# Tuning an antibody Fv against a DUF6966 protein

The starting design is an antibody Fv that sets both chains against a largely helical site on its target, a DUF6966 domain-containing protein from Pseudomonadota.

Target: MGPKTAELIDVLEELAILLESDGDNHWSRWMRKAKTLLQASDYSGITYLRSAYGGMGSFNDLVLGQSSEGGVFFWKPGYKELNDRLDGLRNKAAQLGAQIQRSQAE

Starting design: VH: EVQLVESGGGLVQPGGSLRLSCAASGFGFRFNIMSWVRQAPGKGPEWVANIDRSGSETHYVDSVKGRFTISRDNAKNSLYLQMNSLRAEDTAVYYCARGHRGSDNFAYWGQGTLVTVSS VL: DIQMTQSPSSLSASVGDRVTVTCRASEFVSYLLNWYQQKPGKAPKVLIYAADLLESGVPSRFSGSGSGTDFTLTISSLQPEDFATYYCQQDYSDPLTFGQGTKLEIK

Folding the sequences together gives this model.
């Protein structure tokens, strides 16, 4: 396992924990599946992970800290910090995923 | 609780027009990609169109391009489908749908509204 | 466009049976394959996303498997409420496309 793959596994774990902390089980399970594939040295996990990025209706559109009560939207306390952490981890996972995919094409 | 309620269906002659509406509640409508999915009698579902959060980016299945227009009004929590130059093959139940936040797995559907295009 | 072909088109089974439905994509879709259940007069209901991830509230007797082009939905012990039509759908590439369905009927 290369150092970039090991780093991506750690980033995916941290990302999944963050997503779960805001109750997002859909994307957290996505990230944990990618992590599991990579831990088994199954690099189809990279194509799978990268399929979450790009296009309308993708992981890139996700904003955490949203809440609704009686049909009325409001922000959870701390949502700005939550989304700053999301942006950092999301971007790092995308960068590592792209780098790993490029190295496998060679 | 997420609710999606479609309206505006009916009987129309070929070449006619209809405007479908979807009233949304129980979630942050303006933060969600929305879709129209239709289902002809006895057939599987067919994705028709989607629209991004701001309404600036739209996509359509080829069979409706140039005839159908998807739009949204985030202030009214409403999604629309303007259907022009209707054909018999457009006959279907039309559903307003969305996935989990930022996904296309269509976890939430309305009850549907029937559009019948017949002479 | 990616065509989704389901097999069989229909089947009959008894309560308690193990049932398997297959779905084949005309092109590679990674794990981006969803399964839906639809009962007459109702909207489809998502069961499984990303080929094998079970939607919240869906009974554990439902499971999915596969990747790439070949996918399977399995119901391990059929219940009376499981008689419905089942659809696969890919969300790998636009336009999103559904299979034609598999109708599961009581024997």
């Amino acid at each position: 396992m290369g150092p970039k793959t090991a780093e991506l596994i750690d980033v995916l774990e941290e990302l999944a924990i963050l997503l779960e902390s805001d109750g997002d089980n859909h994307w957290s399970r996505w990230m944990r599946k990618a992590k599991t594939l990579l831990q088994a040295s199954d690099y189809s996990g990279i194509t799978y992970l990268r399929s979450a990025y790009g296009g309308m209706g993708s992981f890139n559109d996700l904003v955490l800290g949203q809440s609704s009560e009686g049909g009325v939207f409001f922000w959870k306390p701390g949502y700005k910090e939550l989304n700053d952490r999301l942006d950092g981890l999301r971007n790092k996972a995308a960068q590592l995923g792209a780098q790993i995919q490029r190295s496998q094409a060679e | 609780e997420v609710q999606l309620v479609e309206s505006g269906g009916g009987l129309v002659q070929p070449g006619g027009s209809l405007r479908l509406s979807c009233a949304a509640s129980g979630f942050g409508f303006r933060f969600n990609i929305m879709s129209w999915v239709r289902q002809a009698p006895g057939k599987g579902p067919e994705w028709v169109a989607n629209i991004d959060r701001s309404g600036s980016e739209t996509h359509y299945v080829d069979s409706v391009k140039g005839r159908f227009t998807i739009s949204r009004d985030n202030a009214k929590n409403s999604l629309y489908l303007q259907m022009n130059s209707l054909r018999a093959e457009d006959t279907a139940v039309y559903y307003c749908a969305r996935g989990h936040r930022g996904s296309d797995n269509f976890a939430y559907w309305g009850q549907g509204t029937l559009v019948t295009v017949s002479s | 466009d990616i065509q989704m072909t389901q097999s069989p088109s229909s089947l009959s089974a008894s309560v308690g049976d193990r049932v398997t439905v297959t779905c084949r994509a005309s092109e590679f879709v990674s794990y981006l394959l969803n399964w839906y259940q639809q009962k007459p007069g109702k909207a489809p209901k998502v069961l499984i996303y990303a080929a094998d991830l079970l939607e919240s509230g869906v009974p554990s007797r439902f499971s999915g498997s596969g990747s790439g082009t070949d996918f399977t939905l399995t119901i391990s012990s059929l219940q009376p409420e499981d008689f419905a039509t089942y659809y696969c759908q890919q969300d790998y590439s636009d336009p999103l496309t559904f299979g034609q369905g598999t109708k599961l009927e009581i024997k």

Numbering is sequential along each chain; binder residues carry VH or VL. VH surrounds target M56, rests VH F31 on target Q66, F73 and W75, and pairs VH R101 with target D22 and D24. VL covers the helices around target W30, K33 and Y48.

All structures and binding outcomes here are computed, not measured. Each variant is compared with the parent sequence, the best design so far.

## 1. VH R53H + VH G102Y

Is this variant predicted to bind at least as well as the parent sequence? No, it falls short. VH H53 loses arginine's hydrogen bond to the target D61 backbone. VH Y102 packs against target W27, S58, D61 and L62 but gives up glycine's backbone hydrogen bond to S58, perhaps because the ring displaces the loop.

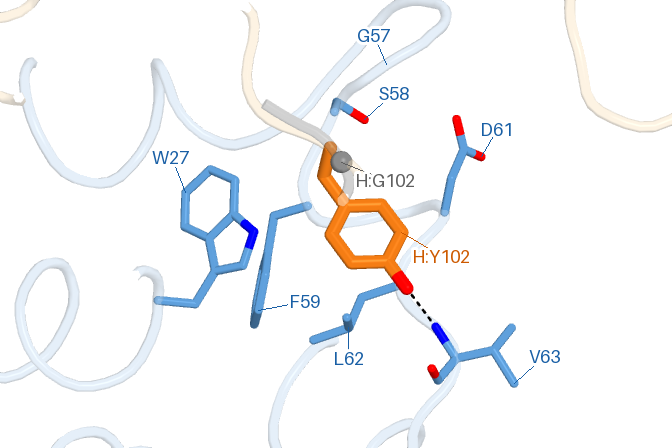
VH G102Y near target W27, S58, D61 and L62, with the old side chain gray, the new one orange and target residues blue. Each close-up shows one of several predicted models, with close polar atoms joined by dashes; the text follows the consensus of the predictions, so the two can differ.

## 2. VH I33T + VH R53K

If built, would this variant outbind the parent sequence? The prediction is yes, and both mutations carry forward. VH T33 still packs against target M56 and G57 and adds a hydrogen bond to the G57 backbone, which isoleucine's side chain cannot make. That may outweigh VH K53 losing the bond to target D61.

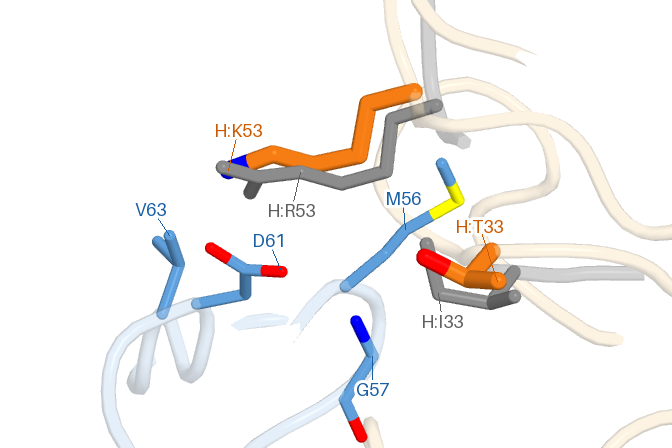
VH I33T + VH R53K with target M56, G57, D61 and V63.

## 3. VL P95V

Is VL P95V a stronger predicted binder? No, it is about equivalent and is not kept. Neither proline nor valine holds a contact with the target. New contacts elsewhere, including VH R30 against target F73, bring no clear benefit.

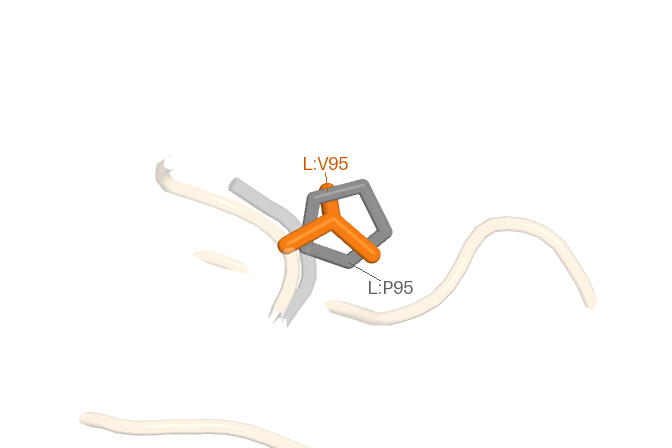
VL P95V, with no target residue close enough to draw.

## 4. VH E57L + VL Y92D

True or false: this pair changes predicted binding very little. False; it deteriorates sharply. VH L57 lies against target M56, as glutamate does. VL D92 loses tyrosine's glancing contact with target T47 and S51, and VL F28 leaves T47. Trading a ring for a charge may be costly, but neither mutation is tested alone.

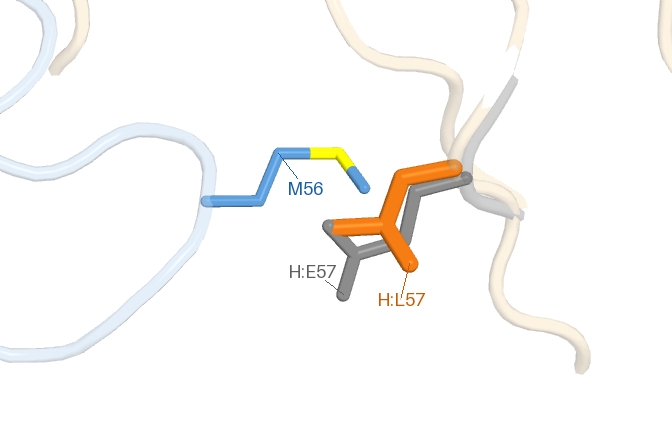
VH E57L beside target M56.

## 5. VH F31T + VL Y92V

Do these mutations affect binding? They seem to: predicted binding weakens. VH T31 hydrogen-bonds to target Q66 and still meets W75 but loses F73, suggesting that a ring better suits this aromatic patch. VL V92 drops tyrosine's faint contacts, and VH T33 lets go of target G57.

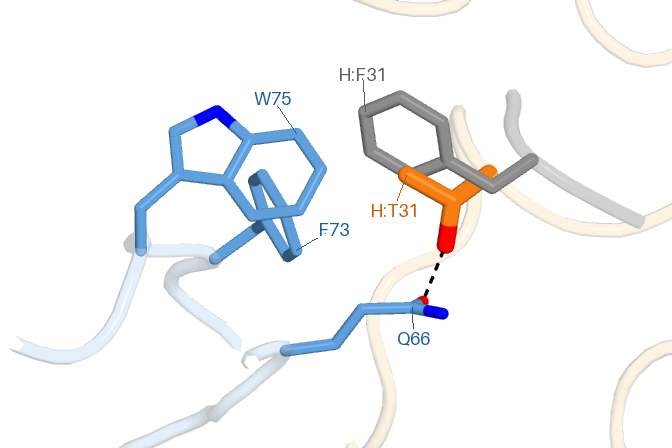
VH F31T with target Q66, F73 and W75.

## 6. VH I51V + VL Y92N

Does this variant at least match the parent sequence? No, its predicted binding falls far short. VH V51 grazes target M56 just as isoleucine does, while VL N92 loses touch with target T47 and S51. The repeated setbacks suggest that VL Y92 matters, though its slight contacts do not explain why.

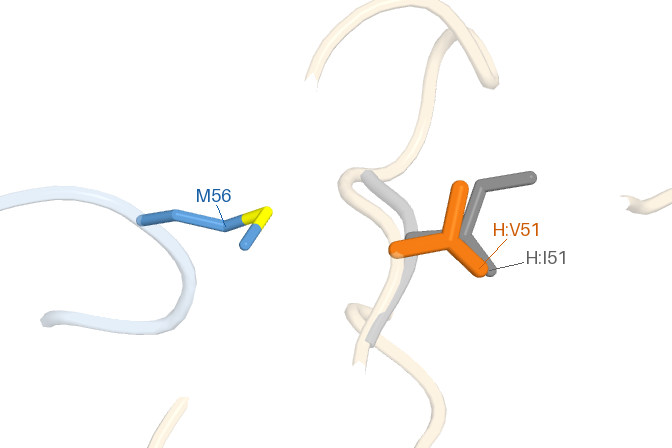
VH I51V beside target M56.

## 7. VL A51I

Would VL A51I beat the parent sequence? Probably not; it is predicted to bind far worse. Alanine brushes target K33, whereas isoleucine makes no lasting contact. Contacts shift on both chains, with VH T33 losing target G57, so the branched side chain may disturb how the Fv sits.

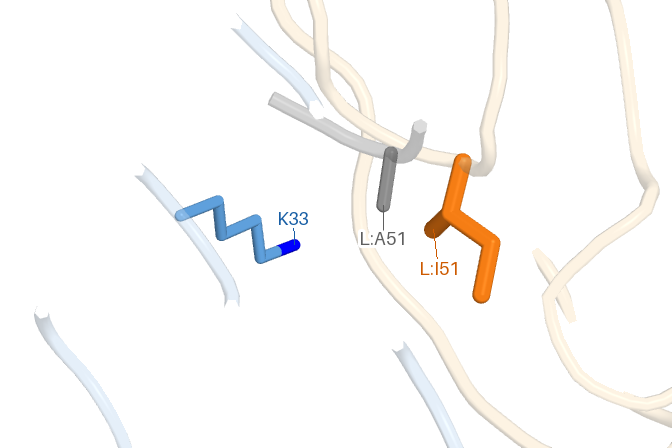
VL A51I near target K33.

## 8. VL L32Y + VL Y92N

Is this variant a stronger binder? No, it is predicted to be much weaker. In the parent sequence, VL L32 fits against target W30 and S51, and VL Y92 skims T47 and S51. Tyrosine may be too large for leucine's place, but the variant cannot be positioned reliably, so its contacts are unknown.

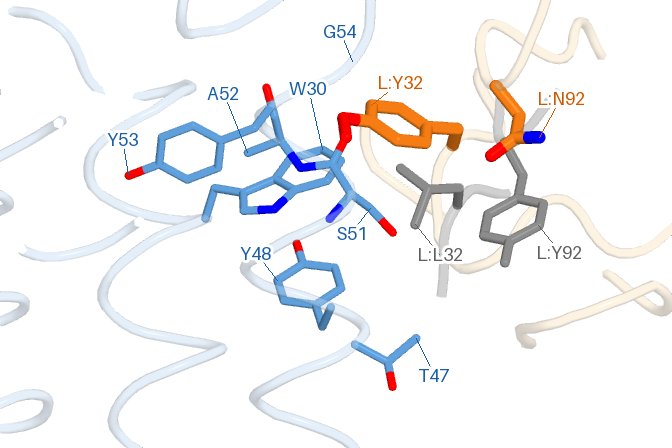
VL L32Y + VL Y92N with target W30, T47, Y48 and S51.

## 9. VH S103H + VH N105H

True or false: these histidines leave predicted binding much the same. True, and the parent sequence stays. VH H103 keeps serine's contacts with target H26, W27 and G57 and adds W30, while VH H105 sits more closely against H26. The extra packing brings no evident gain.

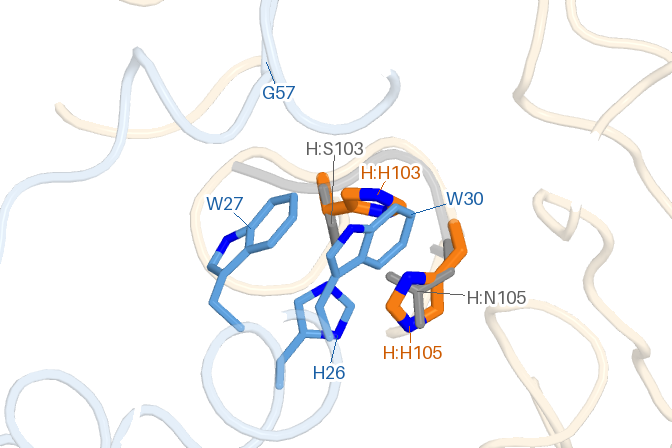
VH S103H + VH N105H with target H26, W27, W30 and G57.

## 10. VH R101Y + VL S30T

Does this pair alter binding? It appears to: modelled binding weakens greatly. VH Y101 still packs against target D24 and L62 but cannot form arginine's salt bridges to D22 and D24, the likeliest cost. VL T30, like serine, only grazes target T47, and VL Y31 loses its hydrogen bond to target S44.

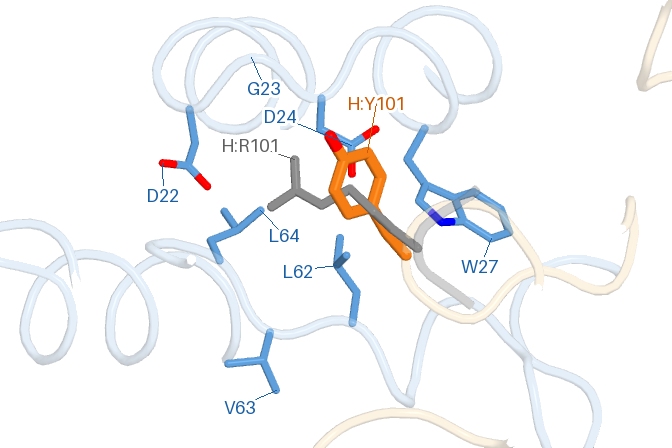
VH R101Y with target D22, D24, W27 and L62.

## 11. VH H100S + VH D104N

Does this variant clear the bar set by the parent sequence? Yes, it surpasses it in predicted binding, and both mutations carry forward. VH S100 keeps histidine's contact with target H26. VH N104 hydrogen-bonds to the backbone of target M56, which aspartate hardly reaches; an amide may suit this spot because it can donate a hydrogen bond. Elsewhere, VH K53 bonds to the target D61 backbone, while VH T33 loses target G57 and VL F28 loses target T47, so those two contacts appear dispensable.

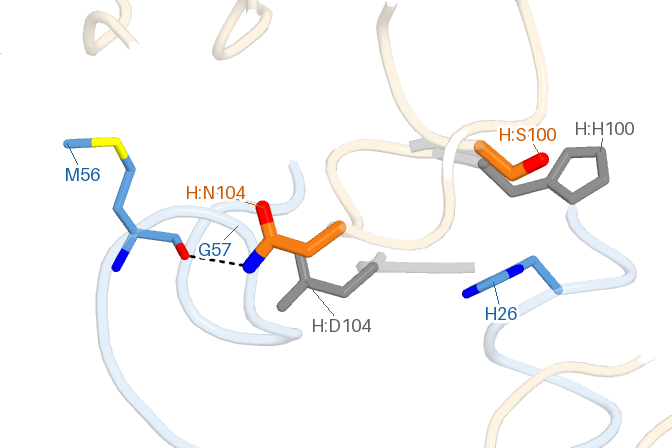
VH H100S + VH D104N with target H26, M56 and G57.

## 12. VH D52F + VL L53I

If made, would this variant outperform the parent sequence? Probably not; predicted binding is far poorer. VH D52 normally rests on target M56, and VL L53 nestles among target R29, W30, K33 and Y48. Added bulk or altered branching could spoil either fit, but no dependable placement emerges to show which.

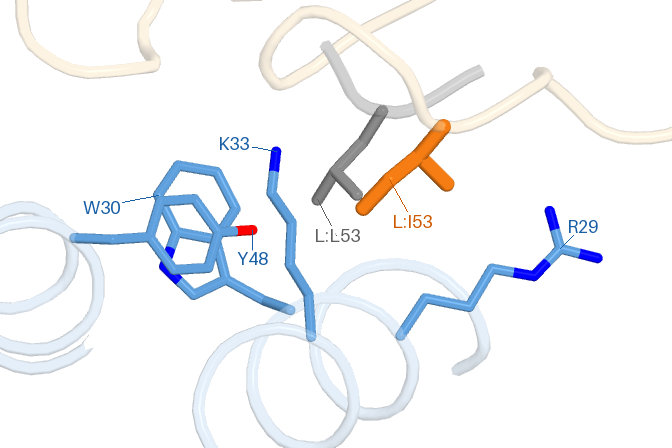
VL L53I with target R29, W30, K33 and Y48.

## 13. VL P95V

On the current parent sequence, does VL P95V give a stronger predicted binder? Yes, and it is kept. Neither residue makes steady contact with the target, so contacts do not explain the gain. The same mutation is neutral in variant 3, which may reflect the different background or variability in the prediction.

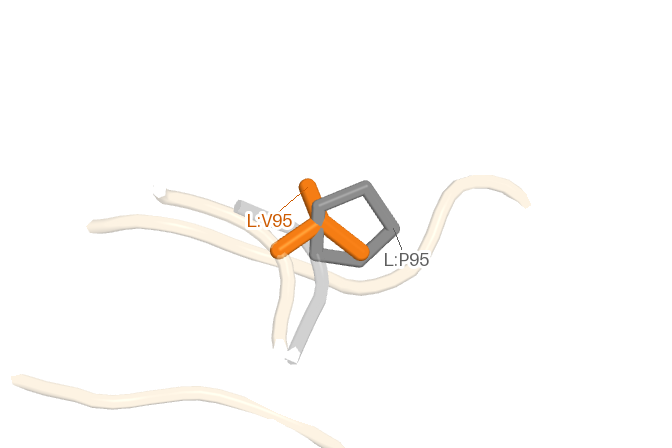
VL P95V, with no target residue near enough to show.

## 14. VH D52R + VH N104F

True or false: this pair makes little difference to predicted binding. False; it worsens greatly. VH R52 gains a salt bridge to target D61 and a hydrogen bond to the M56 backbone. VH F104 trades asparagine's bond to that backbone for packing against target M56 and G57, and VH T33 loses M56. The larger side chains may crowd this loop.

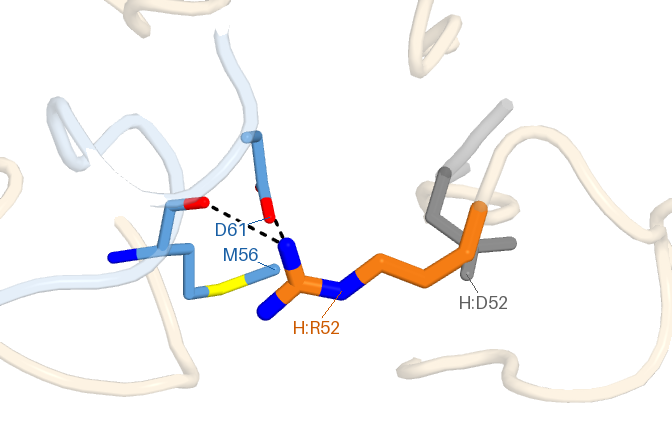
VH D52R with target M56 and D61.

## 15. VH G28A + VH S103G

Do these mutations influence binding? Apparently so: computed binding weakens. VH A28 packs more closely against target Q66 and F73, but VH G103 gives up serine's contacts with H26 and W27, and glycine may loosen the loop. Hydrogen bonds to target S68 and N25 also disappear.

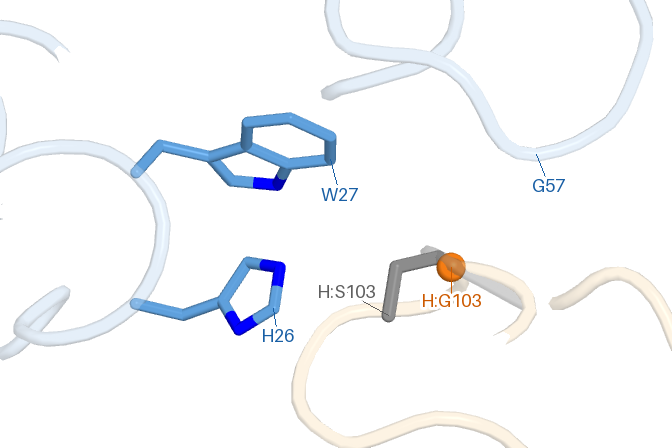
VH S103G with target H26, W27 and G57.

## 16. VH S100I + VL Y49N

Is this variant expected to bind at least as well as the parent sequence? No, it falls short. Both positions still meet target H26, but VL N49 loses tyrosine's packing against W30 and its hydrogen bonds to the N25 and H26 backbone. Asparagine is probably too short, though VH I100 may share the cost.

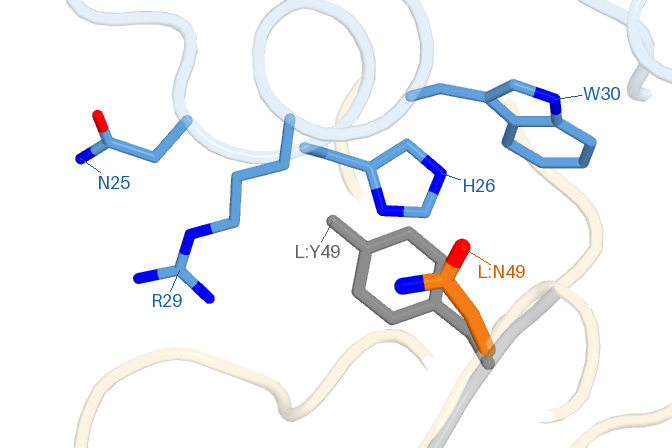
VL Y49N with target N25, H26, R29 and W30.

## The final design and what this target wants

The best design is variant 13, carrying VH I33T + VH R53K + VH H100S + VH D104N + VL P95V. It is predicted to bind far better than the start, with a confidently modelled interface.

Final design: VH: EVQLVESGGGLVQPGGSLRLSCAASGFGFRFNTMSWVRQAPGKGPEWVANIDKSGSETHYVDSVKGRFTISRDNAKNSLYLQMNSLRAEDTAVYYCARGSRGSNNFAYWGQGTLVTVSS VL: DIQMTQSPSSLSASVGDRVTVTCRASEFVSYLLNWYQQKPGKAPKVLIYAADLLESGVPSRFSGSGSGTDFTLTISSLQPEDFATYYCQQDYSDVLTFGQGTKLEIK

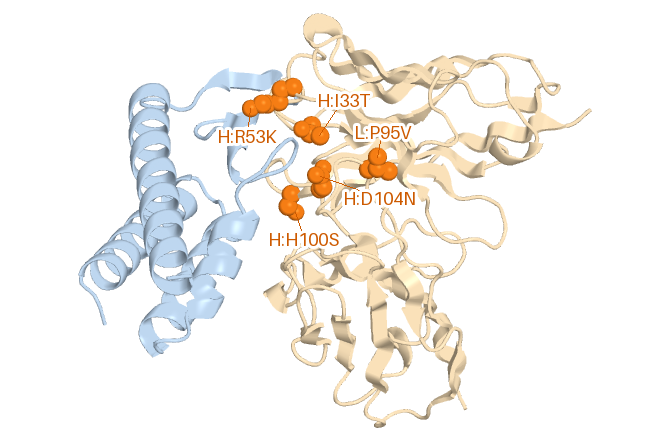
The final complex, with the target pale blue, the binder pale orange and side chains that differ from the start as orange spheres.

The predictions favor compact polar side chains around target M56, namely VH T33, D52 and N104, with VH K53 reaching the target D61 backbone. They favor a positive charge at VH R101 for target D22 and D24, and a ring at VH F31 for target F73 and W75. Against target H26 and W27, either serine or histidine serves at VH 103.

Around target W30 and K33, the favored design keeps aromatic VL Y49, leucines at VL 32 and 53, and acidic VL D52. It also retains VL Y92 and gains VL V95, for reasons the contacts leave open.

The predictions argue against bulk at VL 51, the only setback traced to a single mutation. Less certainly, because the mutations come in pairs, they disfavor large residues at VH 52, 102 and 104, removing the charge of VH R101, and stripping the rings from VH F31, VL Y49 or VL Y92.